Interviewer: A proline sits within a helix of our target, the nitrogen regulatory protein P-II from Clostridium sp. 'deep sea', with aromatic side chains from a nanobody gathered around it.

The target sequence is: MKLLVLILNKTSYLEDVLHKFNSIGIKGATVLDSMGVGRTMAYHHSTASFALMHSLRRVIDGGRPYNKTILSVIDDSLVEPAFKGAEDILGDLHQPGMGIMFTIPIDNVAGLPKTYY

The starting nanobody, numbered sequentially along its chain, is: QVQLVESGGGLVQPGGSLRLSCAASGFTFTDYYFNWYRQVPGQGLEWVTSIFPGGITYYADSVKGRFTVSRDNPKSTVSLQMNSLKPEDTGVYYCMAASTDIPGYKHWGQGTQVTVSS

A model of the two together, with the target as the first chain:
Amino acid sequence: MKLLVLILNKTSYLEDVLHKFNSIGIKGATVLDSMGVGRTMAYHHSTASFALMHSLRRVIDGGRPYNKTILSVIDDSLVEPAFKGAEDILGDLHQPGMGIMFTIPIDNVAGLPKTYY
Amino acid sequence: QVQLVESGGGLVQPGGSLRLSCAASGFTFTDYYFNWYRQVPGQGLEWVTSIFPGGITYYADSVKGRFTVSRDNPKSTVSLQMNSLKPEDTGVYYCMAASTDIPGYKHWGQGTQVTVSS
């Protein structure tokens, strides 16, 4: 099992990405509101300062994060299809501003209801 | 009894073609997505392609445009057409069936040798 992580900067693609994942059998995902602090401060707010950090805190408190983070527990055989499927929707993820996608090995899993092994 | 049996491997010259077959039995074929993997000498297992029940296919960059995966549901077979073969395609090719409903529930074939050499 792997934890699939997709940090999605272009949030208008969220539904298309989730639909694509579902079409290949990725049955569950959790979507978190998130913000990429380093890139946001360096690129969109050219001067990093204490005032800028306070402004970013207000954005977070207002419920309008800069990006979404998608988390899903997937079978190892779905890793490559998931990357290819995400590329179909988002294009080359190495392009600036699209986001980042990676997987983490899971040693132990509990809470997979009605899963037959 | 679940079985996956690969066939169609062999020796071929660079630029040649081979068609691999994977015959499945002992399970409901349409409840599974199928994958081809290859074991290259001195390297780990490499994903080659996947085919899903709805017909969606994905390919590794190294084989895209040269390899075509297909499935024949009535015959319970998966095929891999390999064109424009290169020496780096040499390896043991494995068919793997994975359940769409039960994460981690997989069946592996025994593999078939493909050798691309002049």

How do they meet?

Designer: Every structure and outcome here is computed, with a prediction standing in for an assay. The binder's Trp47, Phe52 and Tyr58 surround that proline, target Pro81. Binder Asp61, Asp101 and Lys106 form salt bridges with target Lys84, Lys27 and Asp75, respectively.

Interviewer: The first round changes tyrosine 33 to glutamine and methionine 96 to histidine. Tyr33, in CDR1, hydrogen-bonds to target Ser77 and rests against Leu78; Met96, in CDR3, grazes Ser77. Stronger binder, weaker binder, or no change?

Designer: A much weaker binder, by prediction, with no reliable placement on the target. Losing the ring beside Leu78 may matter, but either replacement could be responsible.

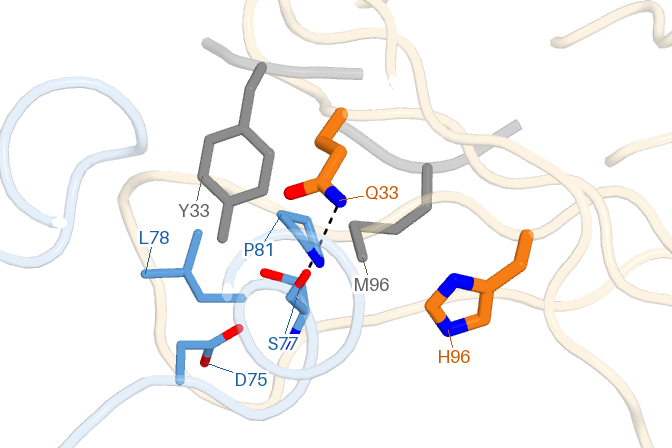
Tyrosine 33 to glutamine and methionine 96 to histidine near target Ser77 and Leu78, with old side chains gray, new ones orange and target residues blue. Each close-up shows one of several predicted models, with close polar atoms joined by dashes; a bond that most other predictions lack is treated as absent in the text.

Interviewer: Would tyrosine 33 to phenylalanine, with tyrosine 105 to leucine, tighten or loosen the grip? Tyr105, in CDR3, has no lasting target contact.

Designer: Neither, the prediction suggests, so the start remains the current lead. Phe33 still lies against Ser77 and Leu78, Leu105 stays unengaged, and binder Tyr58 gains target Ile24. The hydroxyl at 33 seems dispensable.

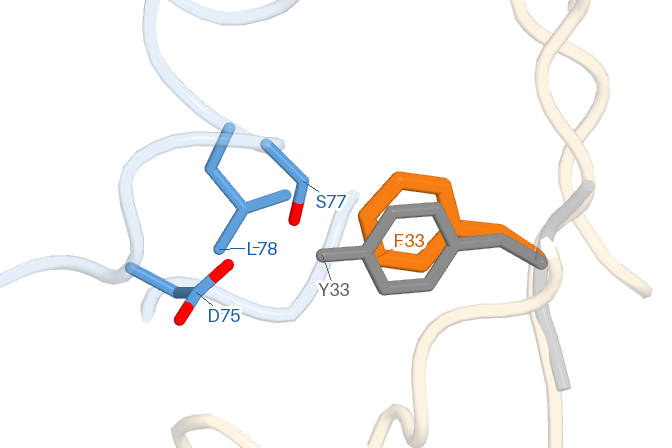
Tyrosine 33 to phenylalanine beside target Ser77 and Leu78.

Interviewer: Take isoleucine 102 to leucine and glycine 104 to phenylalanine, both in CDR3. Ile102 skims target Thr115, Tyr116 and Tyr117; Gly104's backbone hydrogen-bonds to Asp75. Where does this land relative to the current lead?

Designer: Far below it in the predictions, without a dependable binding position. Glycine permits backbone bends that phenylalanine resists, which might disturb the loop, though Leu102 could contribute.

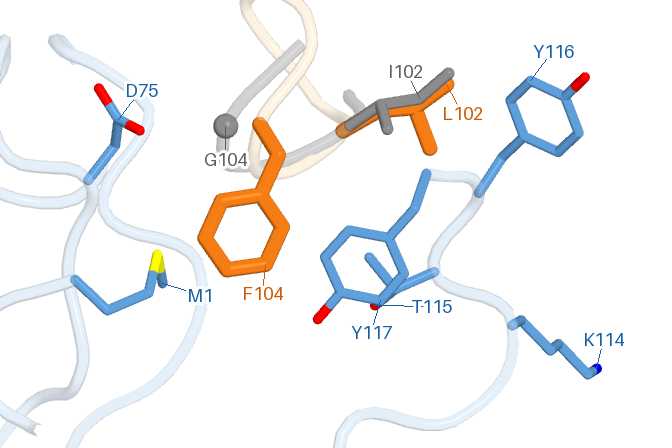
Isoleucine 102 to leucine and glycine 104 to phenylalanine, overlaid on the earlier pose near target Asp75 and Tyr116.

Interviewer: What are tyrosine 33 to phenylalanine, by target Leu78, and isoleucine 102 to proline, by Thr115, likely to do to binding?

Designer: Diminish it sharply, as modelled; no clear complex emerges. Phe33 was tolerated earlier, so proline's backbone restriction may be awkward in this particular combination.

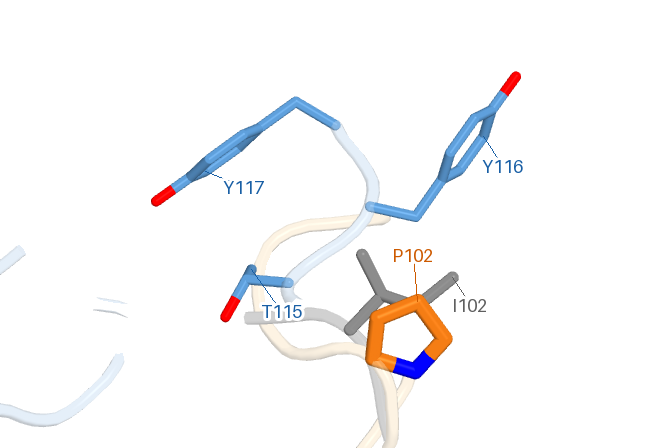
Isoleucine 102 to proline, overlaid on the earlier pose near target Thr115 and Tyr116.

Interviewer: In CDR2, assess whether serine 50 to threonine and tyrosine 58 to lysine damage binding. Ser50 brushes target Pro81; Tyr58 hydrogen-bonds to Lys20 and covers Pro81, Lys84 and Gly85.

Designer: They do; predicted binding suffers badly, and the docking is uncertain. Plausibly, trading a broad ring for a positive charge near target Lys20 and Lys84 is costly, although Thr50 isn't cleared.

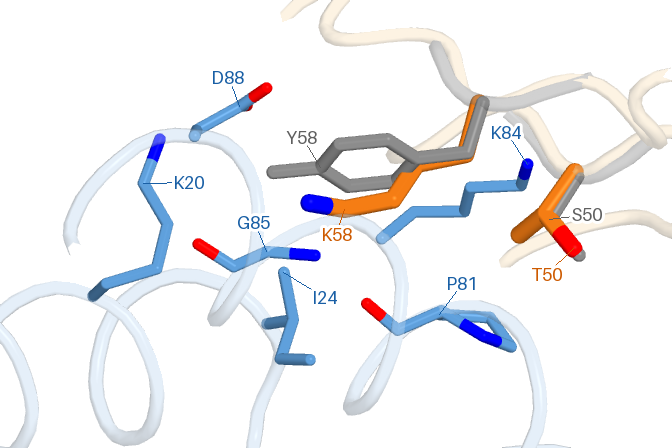
Tyrosine 58 to lysine and serine 50 to threonine, overlaid on the earlier pose near target Lys20, Pro81 and Lys84.

Interviewer: Does aspartate 101 to tyrosine, with isoleucine 102 to proline, impair binding? These are the CDR3 residues pairing with target Lys27 and skimming Thr115.

Designer: Yes, predicted binding is severely impaired, with no trustworthy arrangement. Tyrosine cannot make that salt bridge, but the accompanying proline obscures the cause.

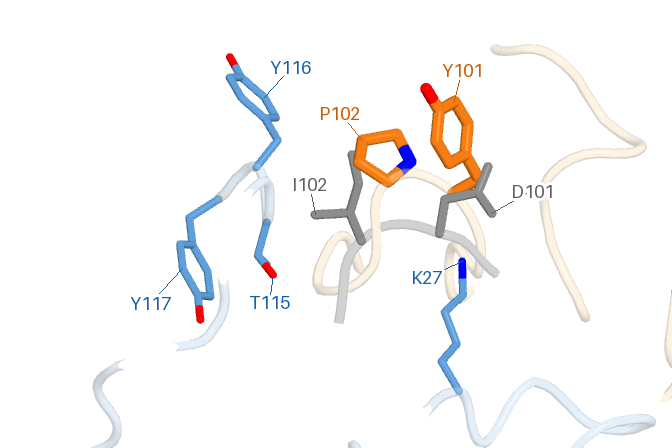
Aspartate 101 to tyrosine and isoleucine 102 to proline, overlaid on the earlier pose near target Lys27 and Thr115.

Interviewer: Sort tyrosine 105 to leucine plus lysine 106 to arginine: stronger, weaker or unchanged? Tyr105 is unengaged, and Lys106, in CDR3, pairs with target Asp75.

Designer: Predicted to be far weaker, with no settled position. Leu105 was tolerated before, so suspicion falls on arginine, whose broad, flat tip may fit poorly despite keeping the charge.

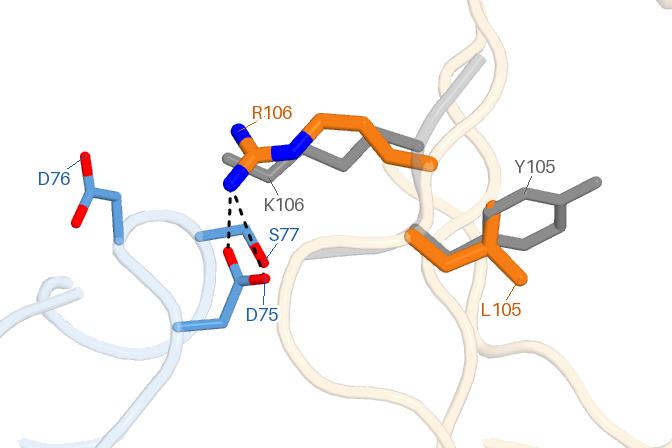
Lysine 106 to arginine and tyrosine 105 to leucine near target Asp75 and Asp76.

Interviewer: Would tyrosine 33 to leucine, against target Ser77 and Leu78, and isoleucine 102 to leucine, near Thr115, tighten or loosen the grip?

Designer: Loosen it greatly, by prediction, leaving the complex ill defined. Branched leucine may not reproduce a flat ring's fit at 33, but Leu102 has now appeared in two such variants.

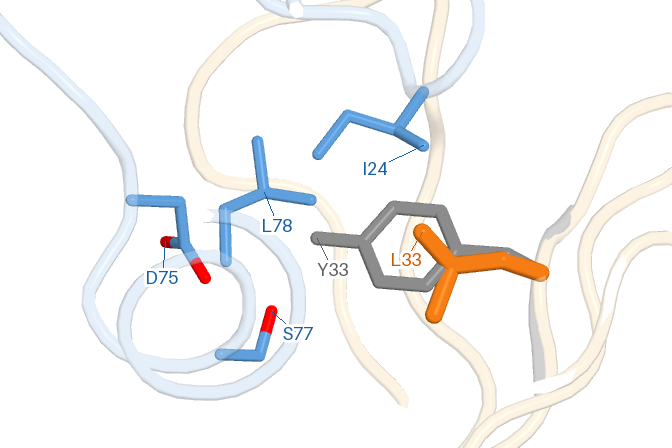
Tyrosine 33 to leucine, overlaid on the earlier pose near target Ser77 and Leu78.

Interviewer: Where does isoleucine 56 to glutamine, with isoleucine 102 to proline, land? Ile56, in CDR2, grazes target Ser23, and Ile102 lightly meets Thr115 through Tyr117.

Designer: Above the current lead in the predictions, so both replacements carry forward. Gln56 still only grazes Ser23, while Pro102 settles against Thr115. Binder Tyr58 gains target Ile24, Thr100 gains Gly25, and Tyr105 reaches Thr115. Binder Pro103 leaves Met1, and Gly104 loses its bond to Asp75.

CDR3 seems to reseat itself. Given proline's earlier results, any benefit apparently depends on its companions, and the contacts don't explain why.

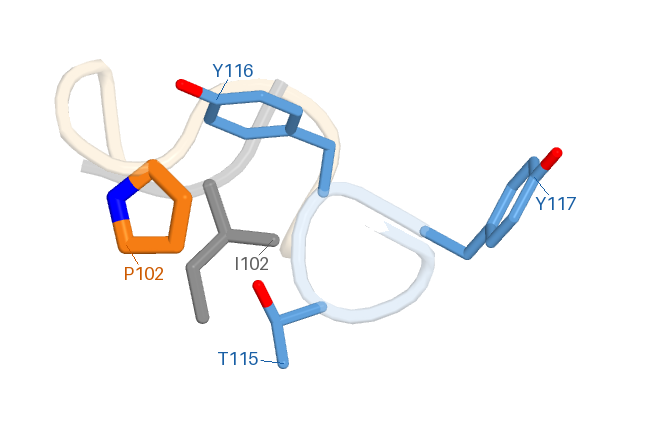
Isoleucine 102 to proline beside target Thr115, Tyr116 and Tyr117.

Interviewer: What are tyrosine 33 to phenylalanine and aspartate 101 to glutamate likely to do? Tyr33 still meets target Ser77 and Leu78, but Asp101 now lacks a steady partner.

Designer: Enhance binding, as modelled, and this becomes the current lead. Phe33 keeps both neighbours without the hydrogen bond, and Glu101 lies against target Lys27, though no salt bridge is predicted. Its extra reach may help, but neither replacement is isolated.

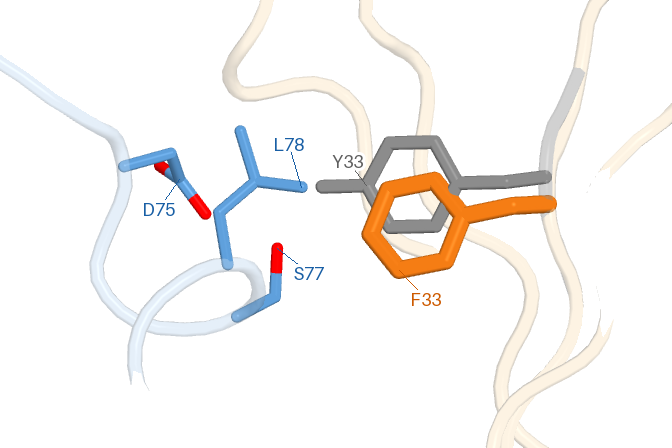
Tyrosine 33 to phenylalanine near target Asp75, Ser77 and Leu78.

Interviewer: Assess whether phenylalanine 52 to leucine and methionine 96 to asparagine damage binding. Phe52, in CDR2, contacts target Ile24, Leu78 and Pro81; Met96 brushes Ser77.

Designer: They do; predicted binding falls steeply, with no credible docking. Leucine may underfill that hydrophobic patch, or a polar residue at 96 may unsettle the base of CDR3.

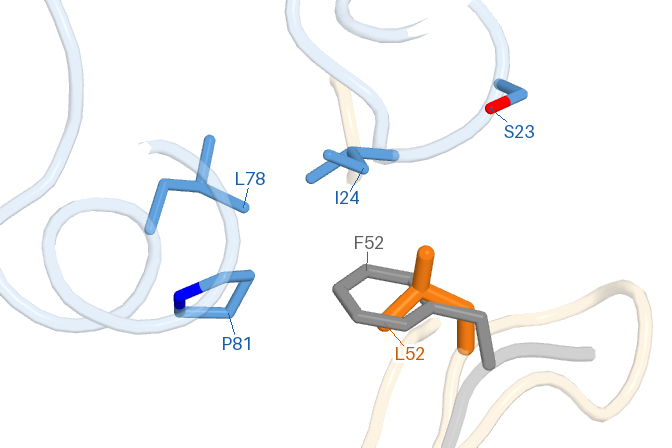
Phenylalanine 52 to leucine near target Ile24, Leu78 and Pro81.

Interviewer: Does phenylalanine 33 to leucine, with tyrosine 105 to arginine, impair binding? Phe33 rests on target Ser77 and Leu78, and Tyr105 only brushes Thr115 in the current lead.

Designer: Yes, heavily, according to the prediction, and placement becomes unreliable. That again fits a preference for a ring at 33, though the added charge at 105 could also hurt.

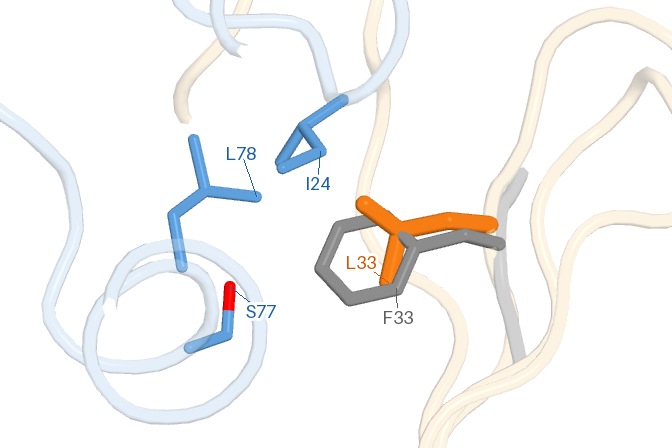
Phenylalanine 33 to leucine near target Ile24, Ser77 and Leu78.

Interviewer: At those same positions, try phenylalanine 33 to tryptophan and tyrosine 105 to asparagine. Stronger, weaker or unchanged?

Designer: Much weaker, as computed, with no convincing fit. The double ring may be too bulky beside target Leu78, or Tyr105 may support the reseated loop.

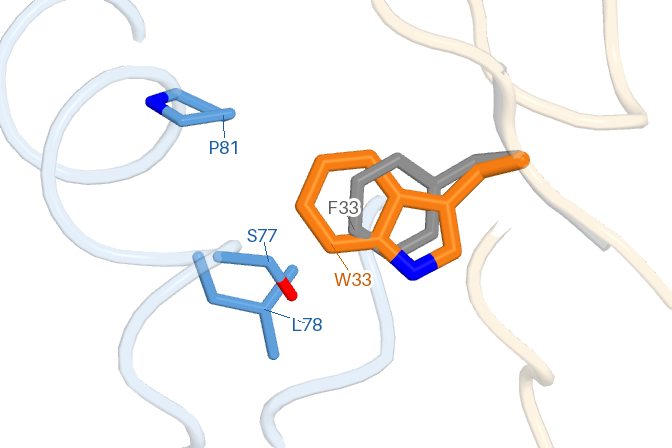
Phenylalanine 33 to tryptophan, overlaid on the earlier pose near target Ser77, Leu78 and Pro81.

Interviewer: Would phenylalanine 33 to tyrosine, by target Ser77, and lysine 106 to arginine, at the Asp75 salt bridge, tighten or loosen the grip?

Designer: Loosen it drastically, the prediction says, leaving the position unresolved. Earlier leads accommodated Tyr33, so arginine is again the likelier cause.

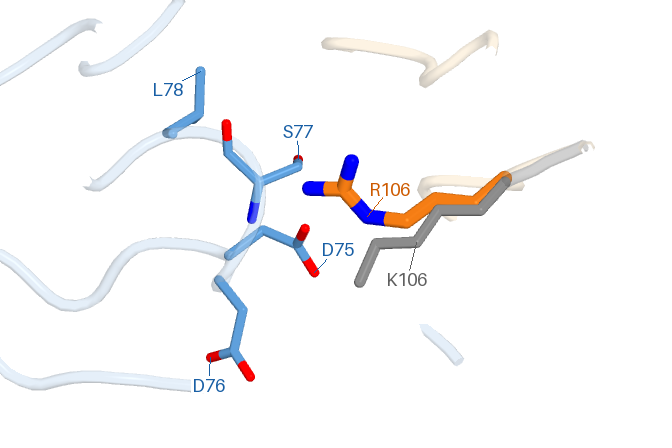
Lysine 106 to arginine, overlaid on the earlier pose near target Asp75 and Asp76.

Interviewer: Where does phenylalanine 33 to aspartate, with alanine 98 to serine, land? Ala98, in CDR3, grazes target Ser77, which Phe33 also touches.

Designer: Far below the current lead in predicted binding, without a firm placement. Aspartate removes the ring and brings negative charge near target Asp75, probably a poor match, though serine's share is unknown.

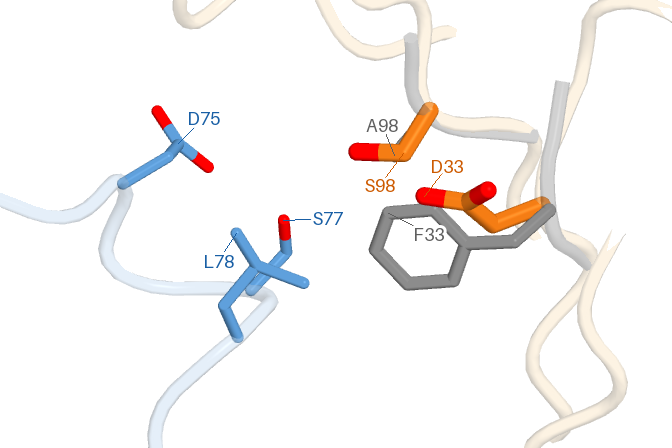
Phenylalanine 33 to aspartate and alanine 98 to serine, overlaid on the earlier pose near target Asp75, Ser77 and Leu78.

Interviewer: What are phenylalanine 33 to histidine, by target Ser77 and Leu78, and tyrosine 59 to lysine likely to do? Tyr59, in CDR2, just reaches target Lys84.

Designer: Likely nothing, as modelled, so the current lead stays. His33 hydrogen-bonds to Ser77 and rests on Leu78, Lys59 remains peripheral, and binder Glu101 loses Lys27. A single flat ring seems to serve at 33 even when polar.

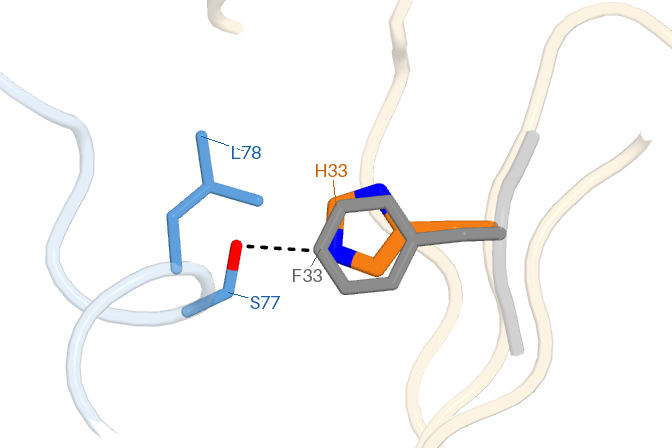
Phenylalanine 33 to histidine beside target Ser77 and Leu78.

Interviewer: Assess whether tyrosine 58 to phenylalanine and lysine 106 to arginine damage binding. Tyr58 hydrogen-bonds to target Lys20 and covers Ile24, Pro81, Lys84 and Gly85; Lys106 pairs with Asp75.

Designer: They do; predicted binding suffers greatly, with no assured docking. Phenylalanine cannot make the Lys20 bond, but every Arg106 variant has fared this way, so the hydroxyl's worth remains open.

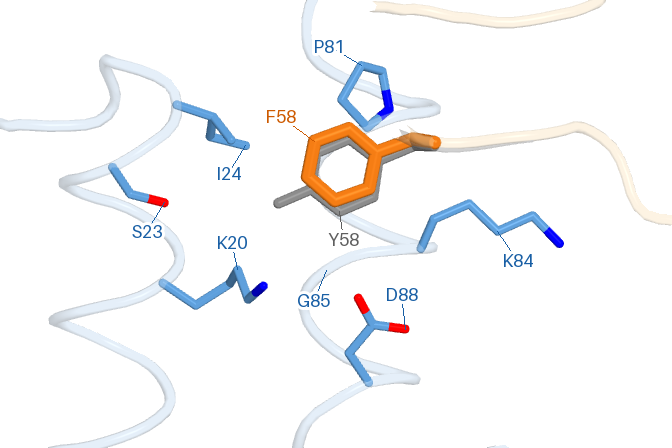
Tyrosine 58 to phenylalanine, overlaid on the earlier pose near target Lys20, Pro81 and Lys84.

Interviewer: Does glutamine 56 to threonine, with proline 103 to isoleucine, impair binding? In the current lead, Gln56 hydrogen-bonds to target Ser23's backbone, and Pro103, in CDR3, rests on Tyr116.

Designer: Yes, predicted binding is severely impaired, and no stable placement appears. Threonine may be too short to reach Ser23, and isoleucine may loosen a loop that proline stiffens.

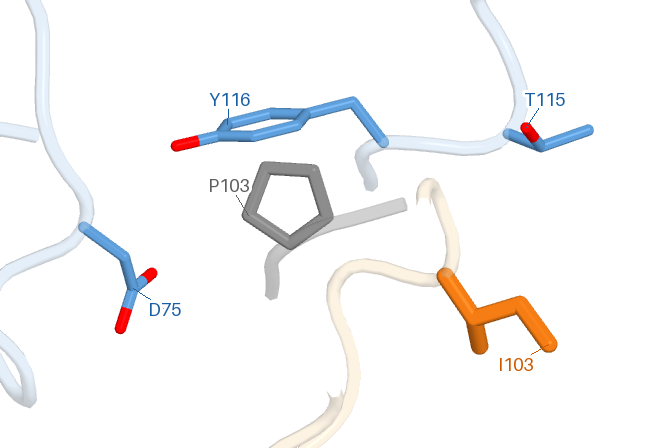
Proline 103 to isoleucine, overlaid on the earlier pose near target Thr115 and Tyr116.

Interviewer: Which design comes out best overall?

Designer: The one from round ten, carrying Phe33, Gln56, Glu101 and Pro102. It is predicted to bind far better than the start, with moderate confidence in its interface.

Its sequence is: QVQLVESGGGLVQPGGSLRLSCAASGFTFTDYFFNWYRQVPGQGLEWVTSIFPGGQTYYADSVKGRFTVSRDNPKSTVSLQMNSLKPEDTGVYYCMAASTEPPGYKHWGQGTQVTVSS

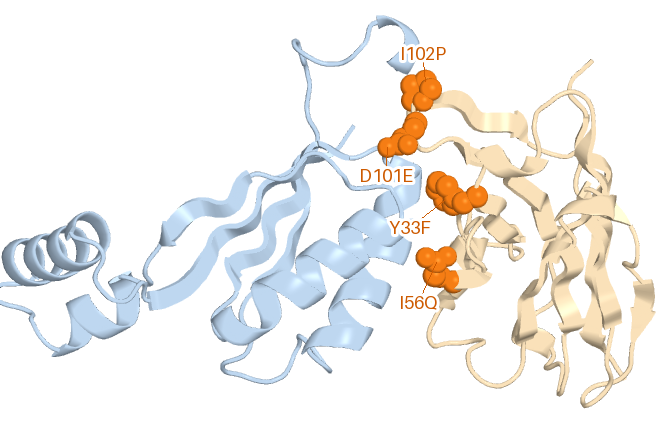
The whole final complex, with the target pale blue, the binder pale orange and side chains that differ from the start as orange spheres.

Interviewer: What does this target want from a binder?

Designer: The predictions favor binder Trp47, Phe52 and Tyr58 spread over the helical surface around target Pro81, with Tyr58 bonding to Lys20. Position 33 appears to suit a single aromatic ring against Ser77 and Leu78. Binder Asp61 and Lys106 supply salt bridges to target Lys84 and Asp75, though Asp61 also sits near the like-charged Glu87. At the edges, the favored combination has Gln56 reaching target Ser23, Glu101 along Lys27, and prolines at 102 and 103 against Thr115 and Tyr116.

The predictions disfavor arginine at 106, non-aromatic residues or tryptophan at 33, and loss of the rings at 52 and 58. Every replacement came paired with another, so these preferences are inferences, and Pro102 shows how much a residue's predicted value can depend on its company.